A binder for this site on an XdhC family protein from Nannocystis has to reconcile two kinds of chemistry. A helix and the neighbouring strands expose small nonpolar patches, yet acidic and basic side chains lie close around them, so covering the one means accommodating the other. The binder here is a nanobody, and both chains are numbered sequentially, without antibody-specific numbering. All structures and outcomes below are model predictions, untested by experiment.

Target sequence: MSRRLSLSTANLAIFTAVTAVLDGVDRRSAALATVIARTGSAPQVIGARLLLHDDGQLRGTVGGGAIEAQVLAACRAVLDDRLPRRIAAHLVRDLGMCCGGSMEVFIEHLEPPRAEAHA

Starting nanobody: QVQLVESGGGLAKPGGSLRLSCVATGTISNISNMGWYRQAPGKDRELVAEILRSGRAFYADSVKGRFTISRDDAKNAVYLQMSDLKSEDTAVYYCNIVILKRRGYDYIVYLYWGQGTRVTVSS

Predicted starting complex, target first:
């Protein structure tokens, strides 16, 4: 990890939202995506995160553009089946553009605790 | 190889309706997401609607209540019923499918796009 502390403000809002889901204050489920590796000229840093709620609300970013579209599609699939995934996302080359990059992203499903009381 | 064939675009009046269709052909298995994006002149491409294998759908706020997405897995097809059309809906609409292919512990995300079908809403 060559970059640290530069993510702290961006991640604070995400971790606050994650805590709200896990504490049951927020009753929506969510998919949390975390960049765990990258290669080439990918612009984002390891540890960058986005959080996609089951109503479509998005917090954070993993770099924007076509690579983020791949990550968001995978997040929606995780919201649907609740299975965590490690994915490879690739920068799409355009005509005349050099150098693609790639990211490995871990996506996990977050769900609030059940509201039922114990007997 | 996967190809997407779109149809159903055209000219509509405000308040009118159109139905977009997209059929995926080629070597296809296990389509995860199917959807529609649009791009208006001078703007970035945006998600309009997406439908998952379970039938769960996601919509852009600007089209909620007016557009309905559906899929037919037997035909590898996705449809967008557009109602109460507004001039702001004028754009080229692109069909999209997502295939998540397992590779060991990882998945590779493949996105396939259609060539686009133009929708024009004007009086």
């Amino acid at each position: 990890m060559s970059r640290r502390l530069s993510l702290s403000t961006a991640n604070l809002a995400i971790f606050t939202a994650v805590t709200a889901v896990l504490d049951g204050v927020d009753r929506r489920s969510a998919a949390l995506a975390t960049v765990i590796a990258r290669t080439g000229s990918a612009p984002q840093v390891i540890g960058a995160r986005l959080l996609l709620h089951d109503d479509g609300q998005l917090r954070g970013t993993v770099g924007g553009g076509a690579i983020e579209a791949q990550v968001l599609a995978a997040c929606r699939a995780v919201l649907d089946d609740r299975l965590p995934r490690r994915i490879a996302a690739h920068l799409v080359r355009d005509l005349g553009m050099c150098c693609g990059g790639s990211m490995e992203v871990f996506i996990e499903h977050l769900e609030p605790p059940r509201a039922e009381a114990h007997a | 190889q996967v190809q997407l064939v779109e149809s159903g675009g055209g000219l509509a009046k405000p308040g009118g309706s159109l139905r977009l269709s997209c059929v995926a052909t080629g070597t296809i298995s296990n389509i995860s997401n199917m959807g529609w994006y649009r791009q208006a002149p001078g703007k970035d491409r945006e998600l309009v609607a997406e439908i998952l294998r379970s039938g769960r759908a996601f919509y852009a706020d600007s089209v909620k209540g007016r557009f309905t997405i559906s899929r037919d897995d037997a035909k590898n097809a996705v449809y967008l019923q557009m109602s109460d059309l507004k001039s702001e809906d004028t754009a080229v609409y692109y069909c999209n499918i997502v295939i998540l292919k397992r590779r060991g512990y990882d998945y590779i995300v493949y996105l396939y796009w259609g060539q686009g079908t133009r929708v024009t809403v004007s009086s």

At the outset, the nanobody's CDR1 and CDR2 loops meet the target helix, where binder E50 forms a salt bridge with target R76. CDR3 runs alongside the target strand containing R85 to A88. Each step mutates the parent sequence, meaning the best design so far.

The first mutation is Y107R. Binder Y107 packs against target R85 and forms backbone hydrogen bonds with R86 and A88. The variant is expected to be a far weaker binder and is dropped. It has no reliable docked position, perhaps because it brings a positive charge next to two target arginines.

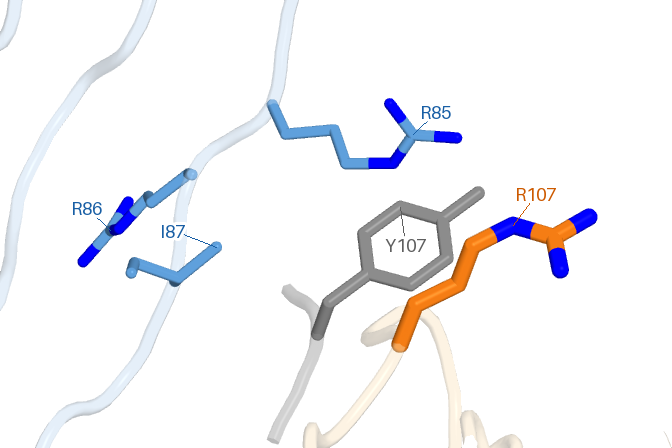
Y107R overlaid on the parent's pose near target R85, R86 and I87, with the old side chain gray, the new one orange and the target blue. These views use one predicted model apiece and draw its polar contacts as dashes; the discussion ignores those that don't recur across predictions.

Next come F58W and Y105S. Binder F58 rests on target R76 and L79, while Y105 only grazes R86. The pair is predicted to be beneficial and becomes the parent sequence. W58 also reaches target L52, D54 and G56, S105 remains peripheral, and binder R56 loses its hydrogen bond to target L79. The broader ring may help, but this step cannot separate the two mutations.

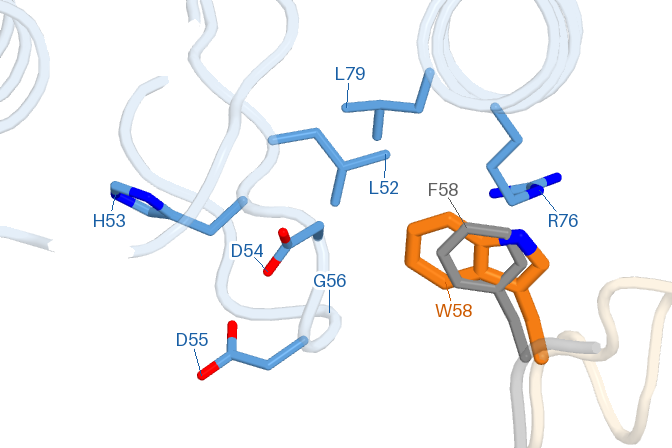
F58W beside target L52 to G56, R76 and L79.

S54D replaces a binder serine that hydrogen-bonds to target D80 through both backbone and side chain. The modelled interaction gets much weaker, and the serine stays. No dependable pose emerges, plausibly because a hydrogen-bond donor has become a carboxylate facing another carboxylate.

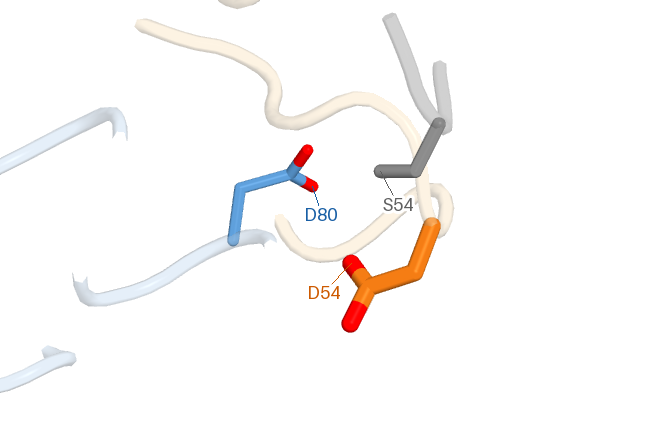
S54D beside target D80.

R56D and Y107I are made together. Binder R56 donates a hydrogen bond to the backbone of target D54, and Y107 lies along the target strand. The pair comes out far behind in the prediction and is discarded. The model cannot place it with confidence. An aspartate near target D54 and D80 could be repelled, although the isoleucine may also contribute.

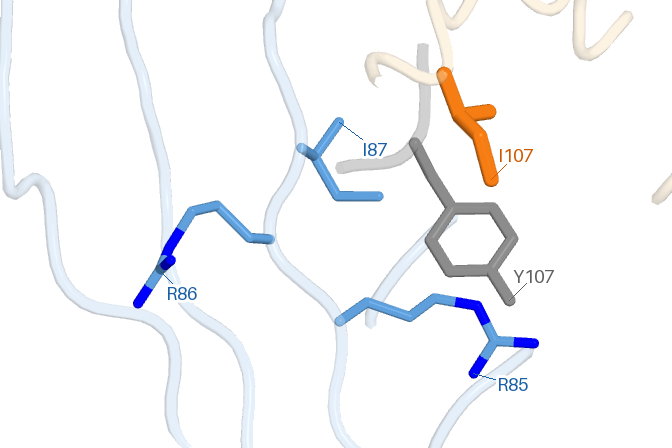
Y107I beside target R85, R86 and I87.

The next step combines N33F with Y107R, altering the binder asparagine that hydrogen-bonds to the backbone of target A73 and the tyrosine resting on R85. A far weaker binder is expected, so neither is kept. The pose is uncertain, and since Y107R does this alone, little can be learned about the phenylalanine.

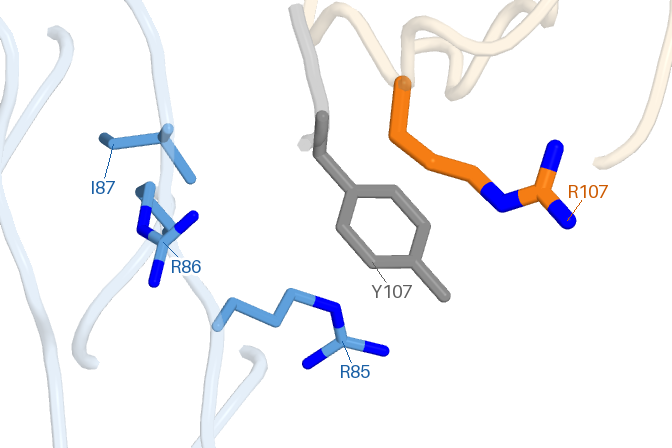
Y107R overlaid on the parent's pose near target R85, R86 and I87.

N33Y and S105R change the same asparagine, bonded to target A73, and the serine that brushes target R86. The combination is predicted to be strongly deleterious and is set aside. With no convincing pose, either a bulky ring against the helix or an added positive charge near R86 could be responsible.

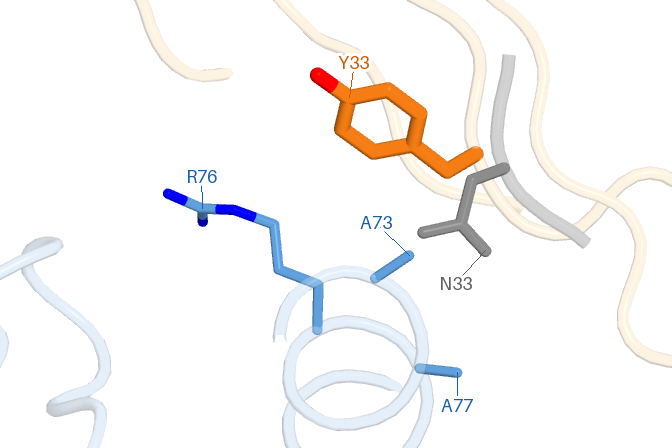
N33Y beside target A73, R76 and A77.

S32L and N33D alter adjacent CDR1 residues, of which S32 skims target A77 and N33 bonds to A73. This variant falls far behind in the prediction, leaving the parent sequence unchanged. Its placement is unreliable. Aspartate resembles asparagine in size but cannot donate to a backbone carbonyl, a possible cause that remains entangled with the leucine's effect.

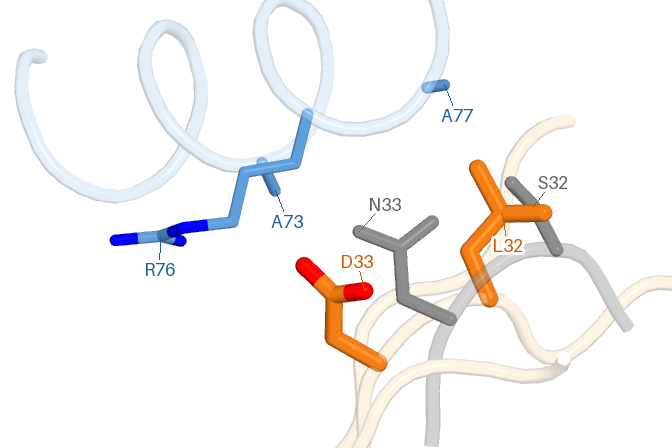
N33D and S32L near target A73, R76 and A77.

R56Y exchanges the binder arginine bonded to the backbone of target D54 for an aromatic residue. The modelled interaction weakens sharply, and R56 is retained. The tyrosine makes only glancing contact with target D54 and D80. Binder L111 gains target A69, but binder L52 loses A77, and W58 loses D54 and R76. A flexible, positive donor appears to suit this acidic region better than a ring does.

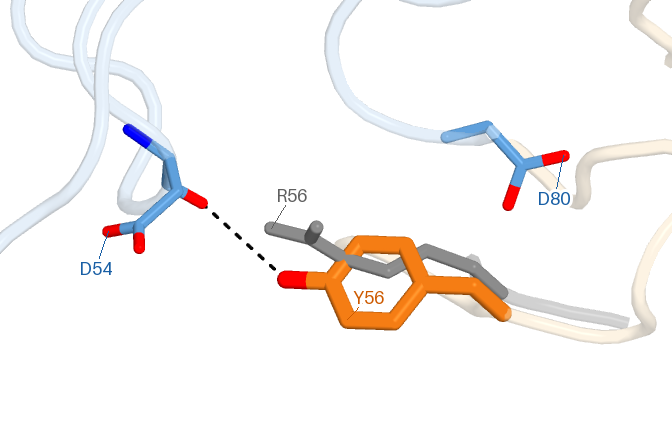
R56Y beside target D54 and D80.

L100K and S105G follow, at a binder leucine that packs on target R85 and a serine at the fringe of R86. The pair is expected to bind far more weakly and is rejected. No trustworthy pose is found. Lysine may be repelled by R85, while glycine may loosen the loop.

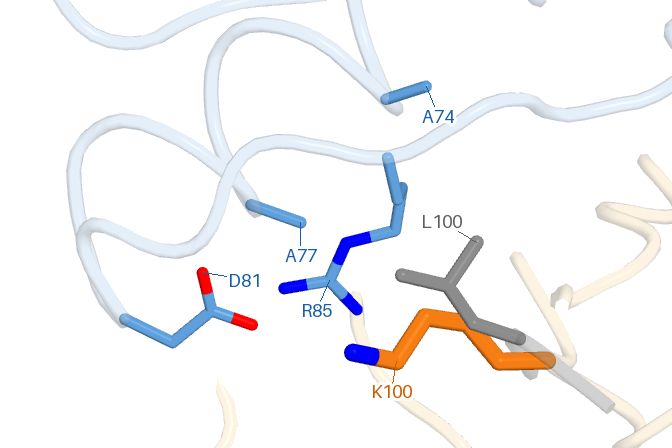
L100K near target A74, A77, D81 and R85.

N33M changes only the asparagine that bonds to the backbone of target A73. It is predicted to be strongly deleterious and is not carried forward. Again the docking is uncertain, but now position 33 alone is responsible. All four replacements tried here lack the small amide, which suggests that its fit and hydrogen bond matter.

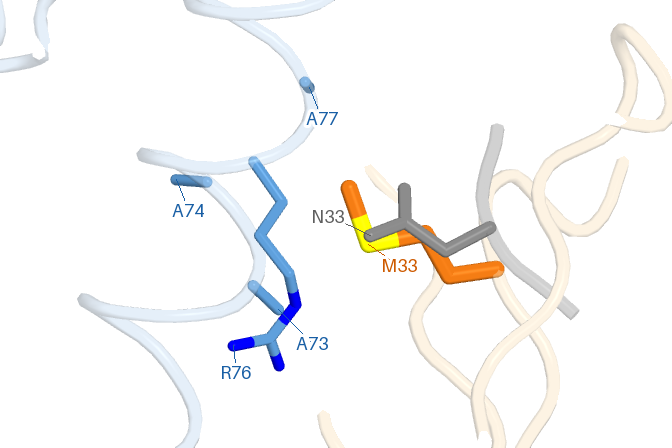
N33M beside target A73, A74, R76 and A77.

L100F and D106I both lie in CDR3. Binder L100 contacts target R85, and D106 forms a salt bridge with R86 while sitting near the like charge of E104. The pair comes out ahead in the prediction and becomes the parent sequence. F100 now covers target A74 and A77, and I106 packs against R86, I87, A88 and E104. Added nonpolar contact and relief of repulsion probably outweigh the lost salt bridge, though neither mutation can be credited alone.

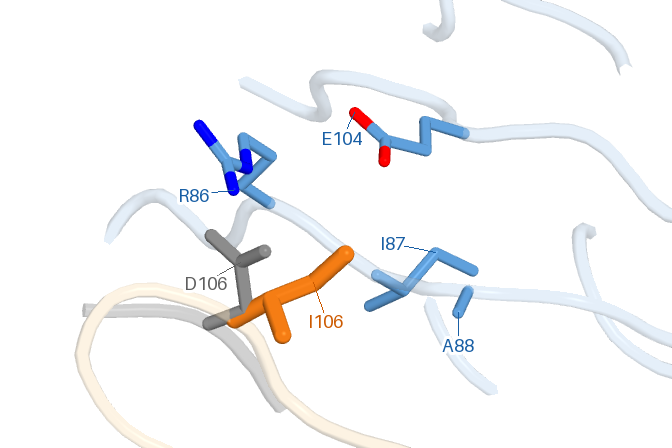
D106I beside target R86, I87, A88 and E104.

Y107W enlarges the binder ring that lies against target R85, at the position whose backbone pairs with R86 and A88. The change is predicted to be neutral, so tyrosine stays. Tryptophan preserves these contacts, while binder V98 and V109 lose their packing on target A73 and Q70, respectively. The extra ring area seems to bring no net benefit.

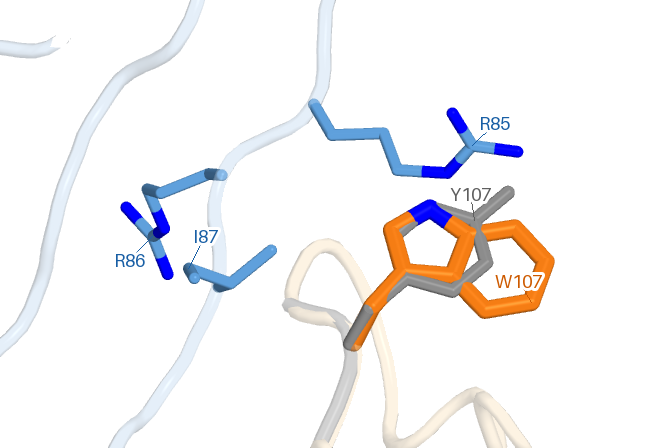
Y107W beside target R85, R86 and I87.

L52Y and S54E are paired in CDR2, where binder L52 packs on target A77 and D80 and S54 hydrogen-bonds to D80. The variant is expected to be a weaker binder and is dropped. Y52 contacts target R76 and D80, but E54 scarcely meets D80. Binder R56 trades its bond to target D54 for a salt bridge with D80, and W58 loses target L52 and D54. As with S54D, an acid facing D80 is a likely liability, although the tyrosine may share the blame.

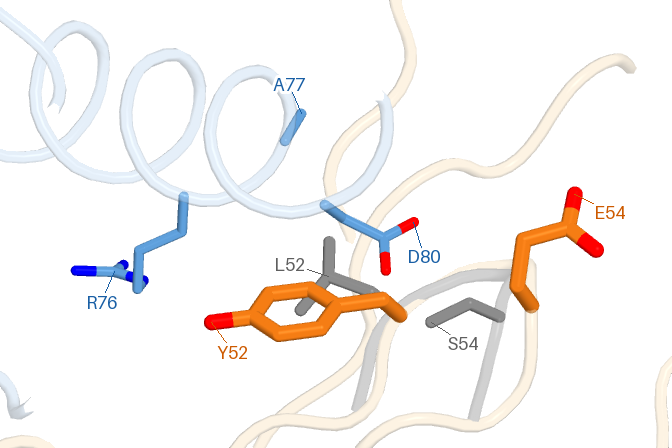
L52Y and S54E near target R76, A77 and D80.

W58Y replaces the binder tryptophan that spans target L52, D54, G56, R76 and L79. The modelled interaction gets weaker, and tryptophan is kept. Tyrosine retains only R76, perhaps because its hydroxyl fits poorly into the patch around the two target leucines.

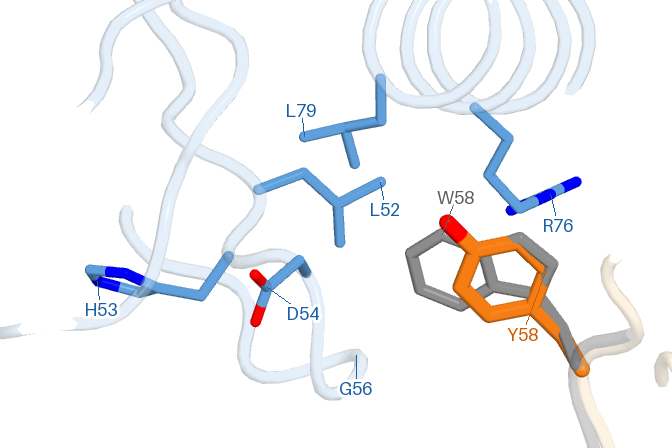
W58Y beside target L52, H53, D54, G56, R76 and L79.

S32D puts an acid in place of the binder serine that grazes target A77. It is predicted to be beneficial and joins the parent sequence. D32 itself makes no persistent target contact. Elsewhere, binder R56 regains its bond to target L79 and packs on D80, and L111 reaches A69, while binder L52 loses A77 and S54 loses its backbone bond to D80. These shifts do not clearly explain the gain.

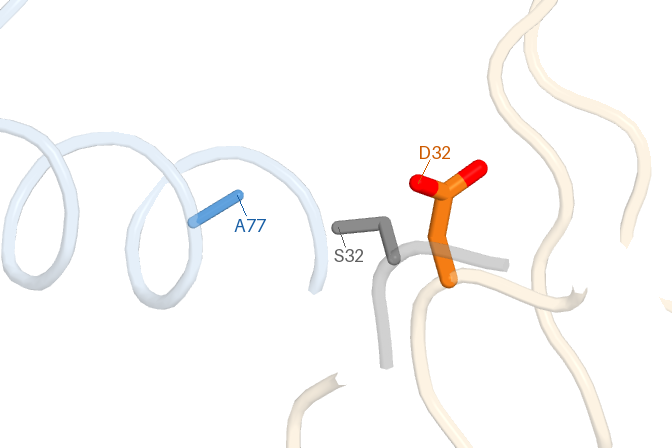
S32D near target A77.

V98T and Y107D change a binder valine that packs on target A73 and the tyrosine whose backbone pairs with R86 and A88. The pair comes out about level in the prediction and is not adopted. T98 still touches A73, D107 keeps the backbone bonds and adds a salt bridge to target R85, and binder F100 gains contact with R85. Position 107 apparently needs no ring in this setting, and tolerates a negative charge better than a positive one.

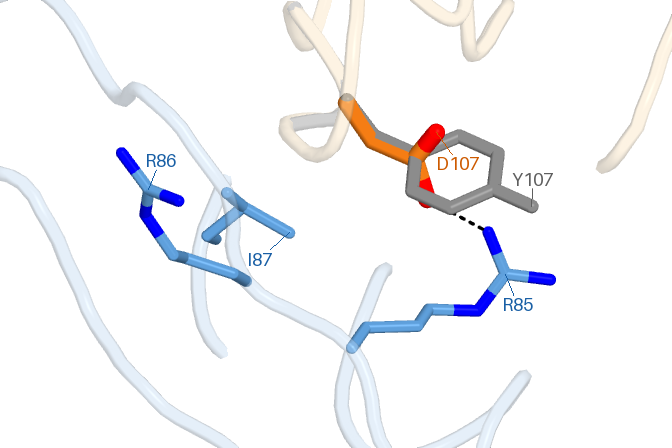
Y107D beside target R85, R86 and I87.

W58F restores the original phenylalanine where the binder tryptophan covers target L52, D54, G56, R76 and L79. The reversal is predicted to be neutral, and W58 remains. F58 touches only R76 and L79, while binder K64 gains a hydrogen bond to the backbone of target D55. The wider reach of tryptophan thus seems dispensable in this background. Both residues contact L79, which tyrosine does not.

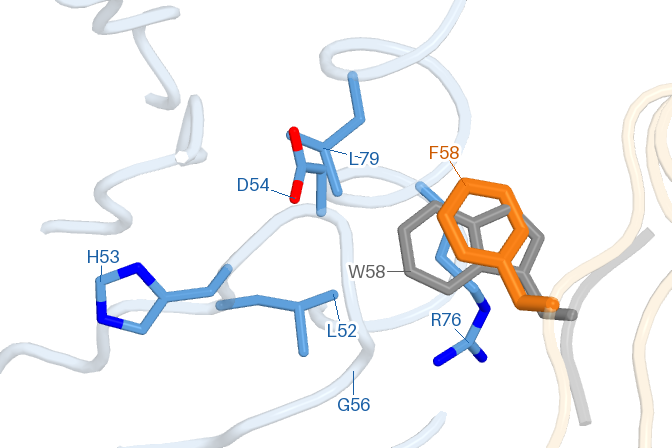
W58F beside target L52, H53, D54, G56, R76 and L79.

The best design carries S32D, F58W, L100F, Y105S and D106I. It has a confidently modelled interface and is expected to be a far stronger binder than the starting nanobody.

Final nanobody: QVQLVESGGGLAKPGGSLRLSCVATGTISNIDNMGWYRQAPGKDRELVAEILRSGRAWYADSVKGRFTISRDDAKNAVYLQMSDLKSEDTAVYYCNIVIFKRRGSIYIVYLYWGQGTRVTVSS

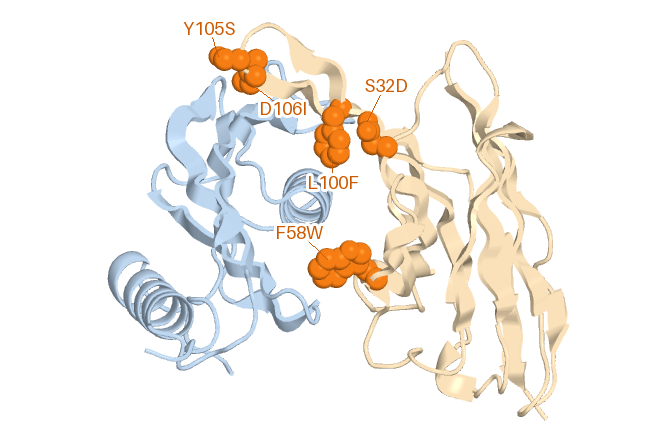
The final complex, with the target pale blue, the binder pale orange and side chains that differ from the start shown as orange spheres.

Along the target helix and adjoining loop, the predictions favor precise polar partners: binder N33 for the backbone of target A73, binder S54 for D80, and binder R56 for the backbones of D54 and L79. Binder E50 pairs with target R76 but was never varied. Position 58 does best with tryptophan or phenylalanine over target R76 and L79, and aspartate is favored at position 32 for reasons that remain unclear.

In CDR3, the predictions favor binder F100 and I106 as a pair, covering the target's helix alanines and the strand surface around I87. Position 107 pairs with that strand through its backbone and accepts tyrosine, tryptophan or, alongside V98T, aspartate. They argue against replacing binder N33 or R56, placing an acid at 54 or tyrosine at 58, and directing positive charge toward target R85 and R86.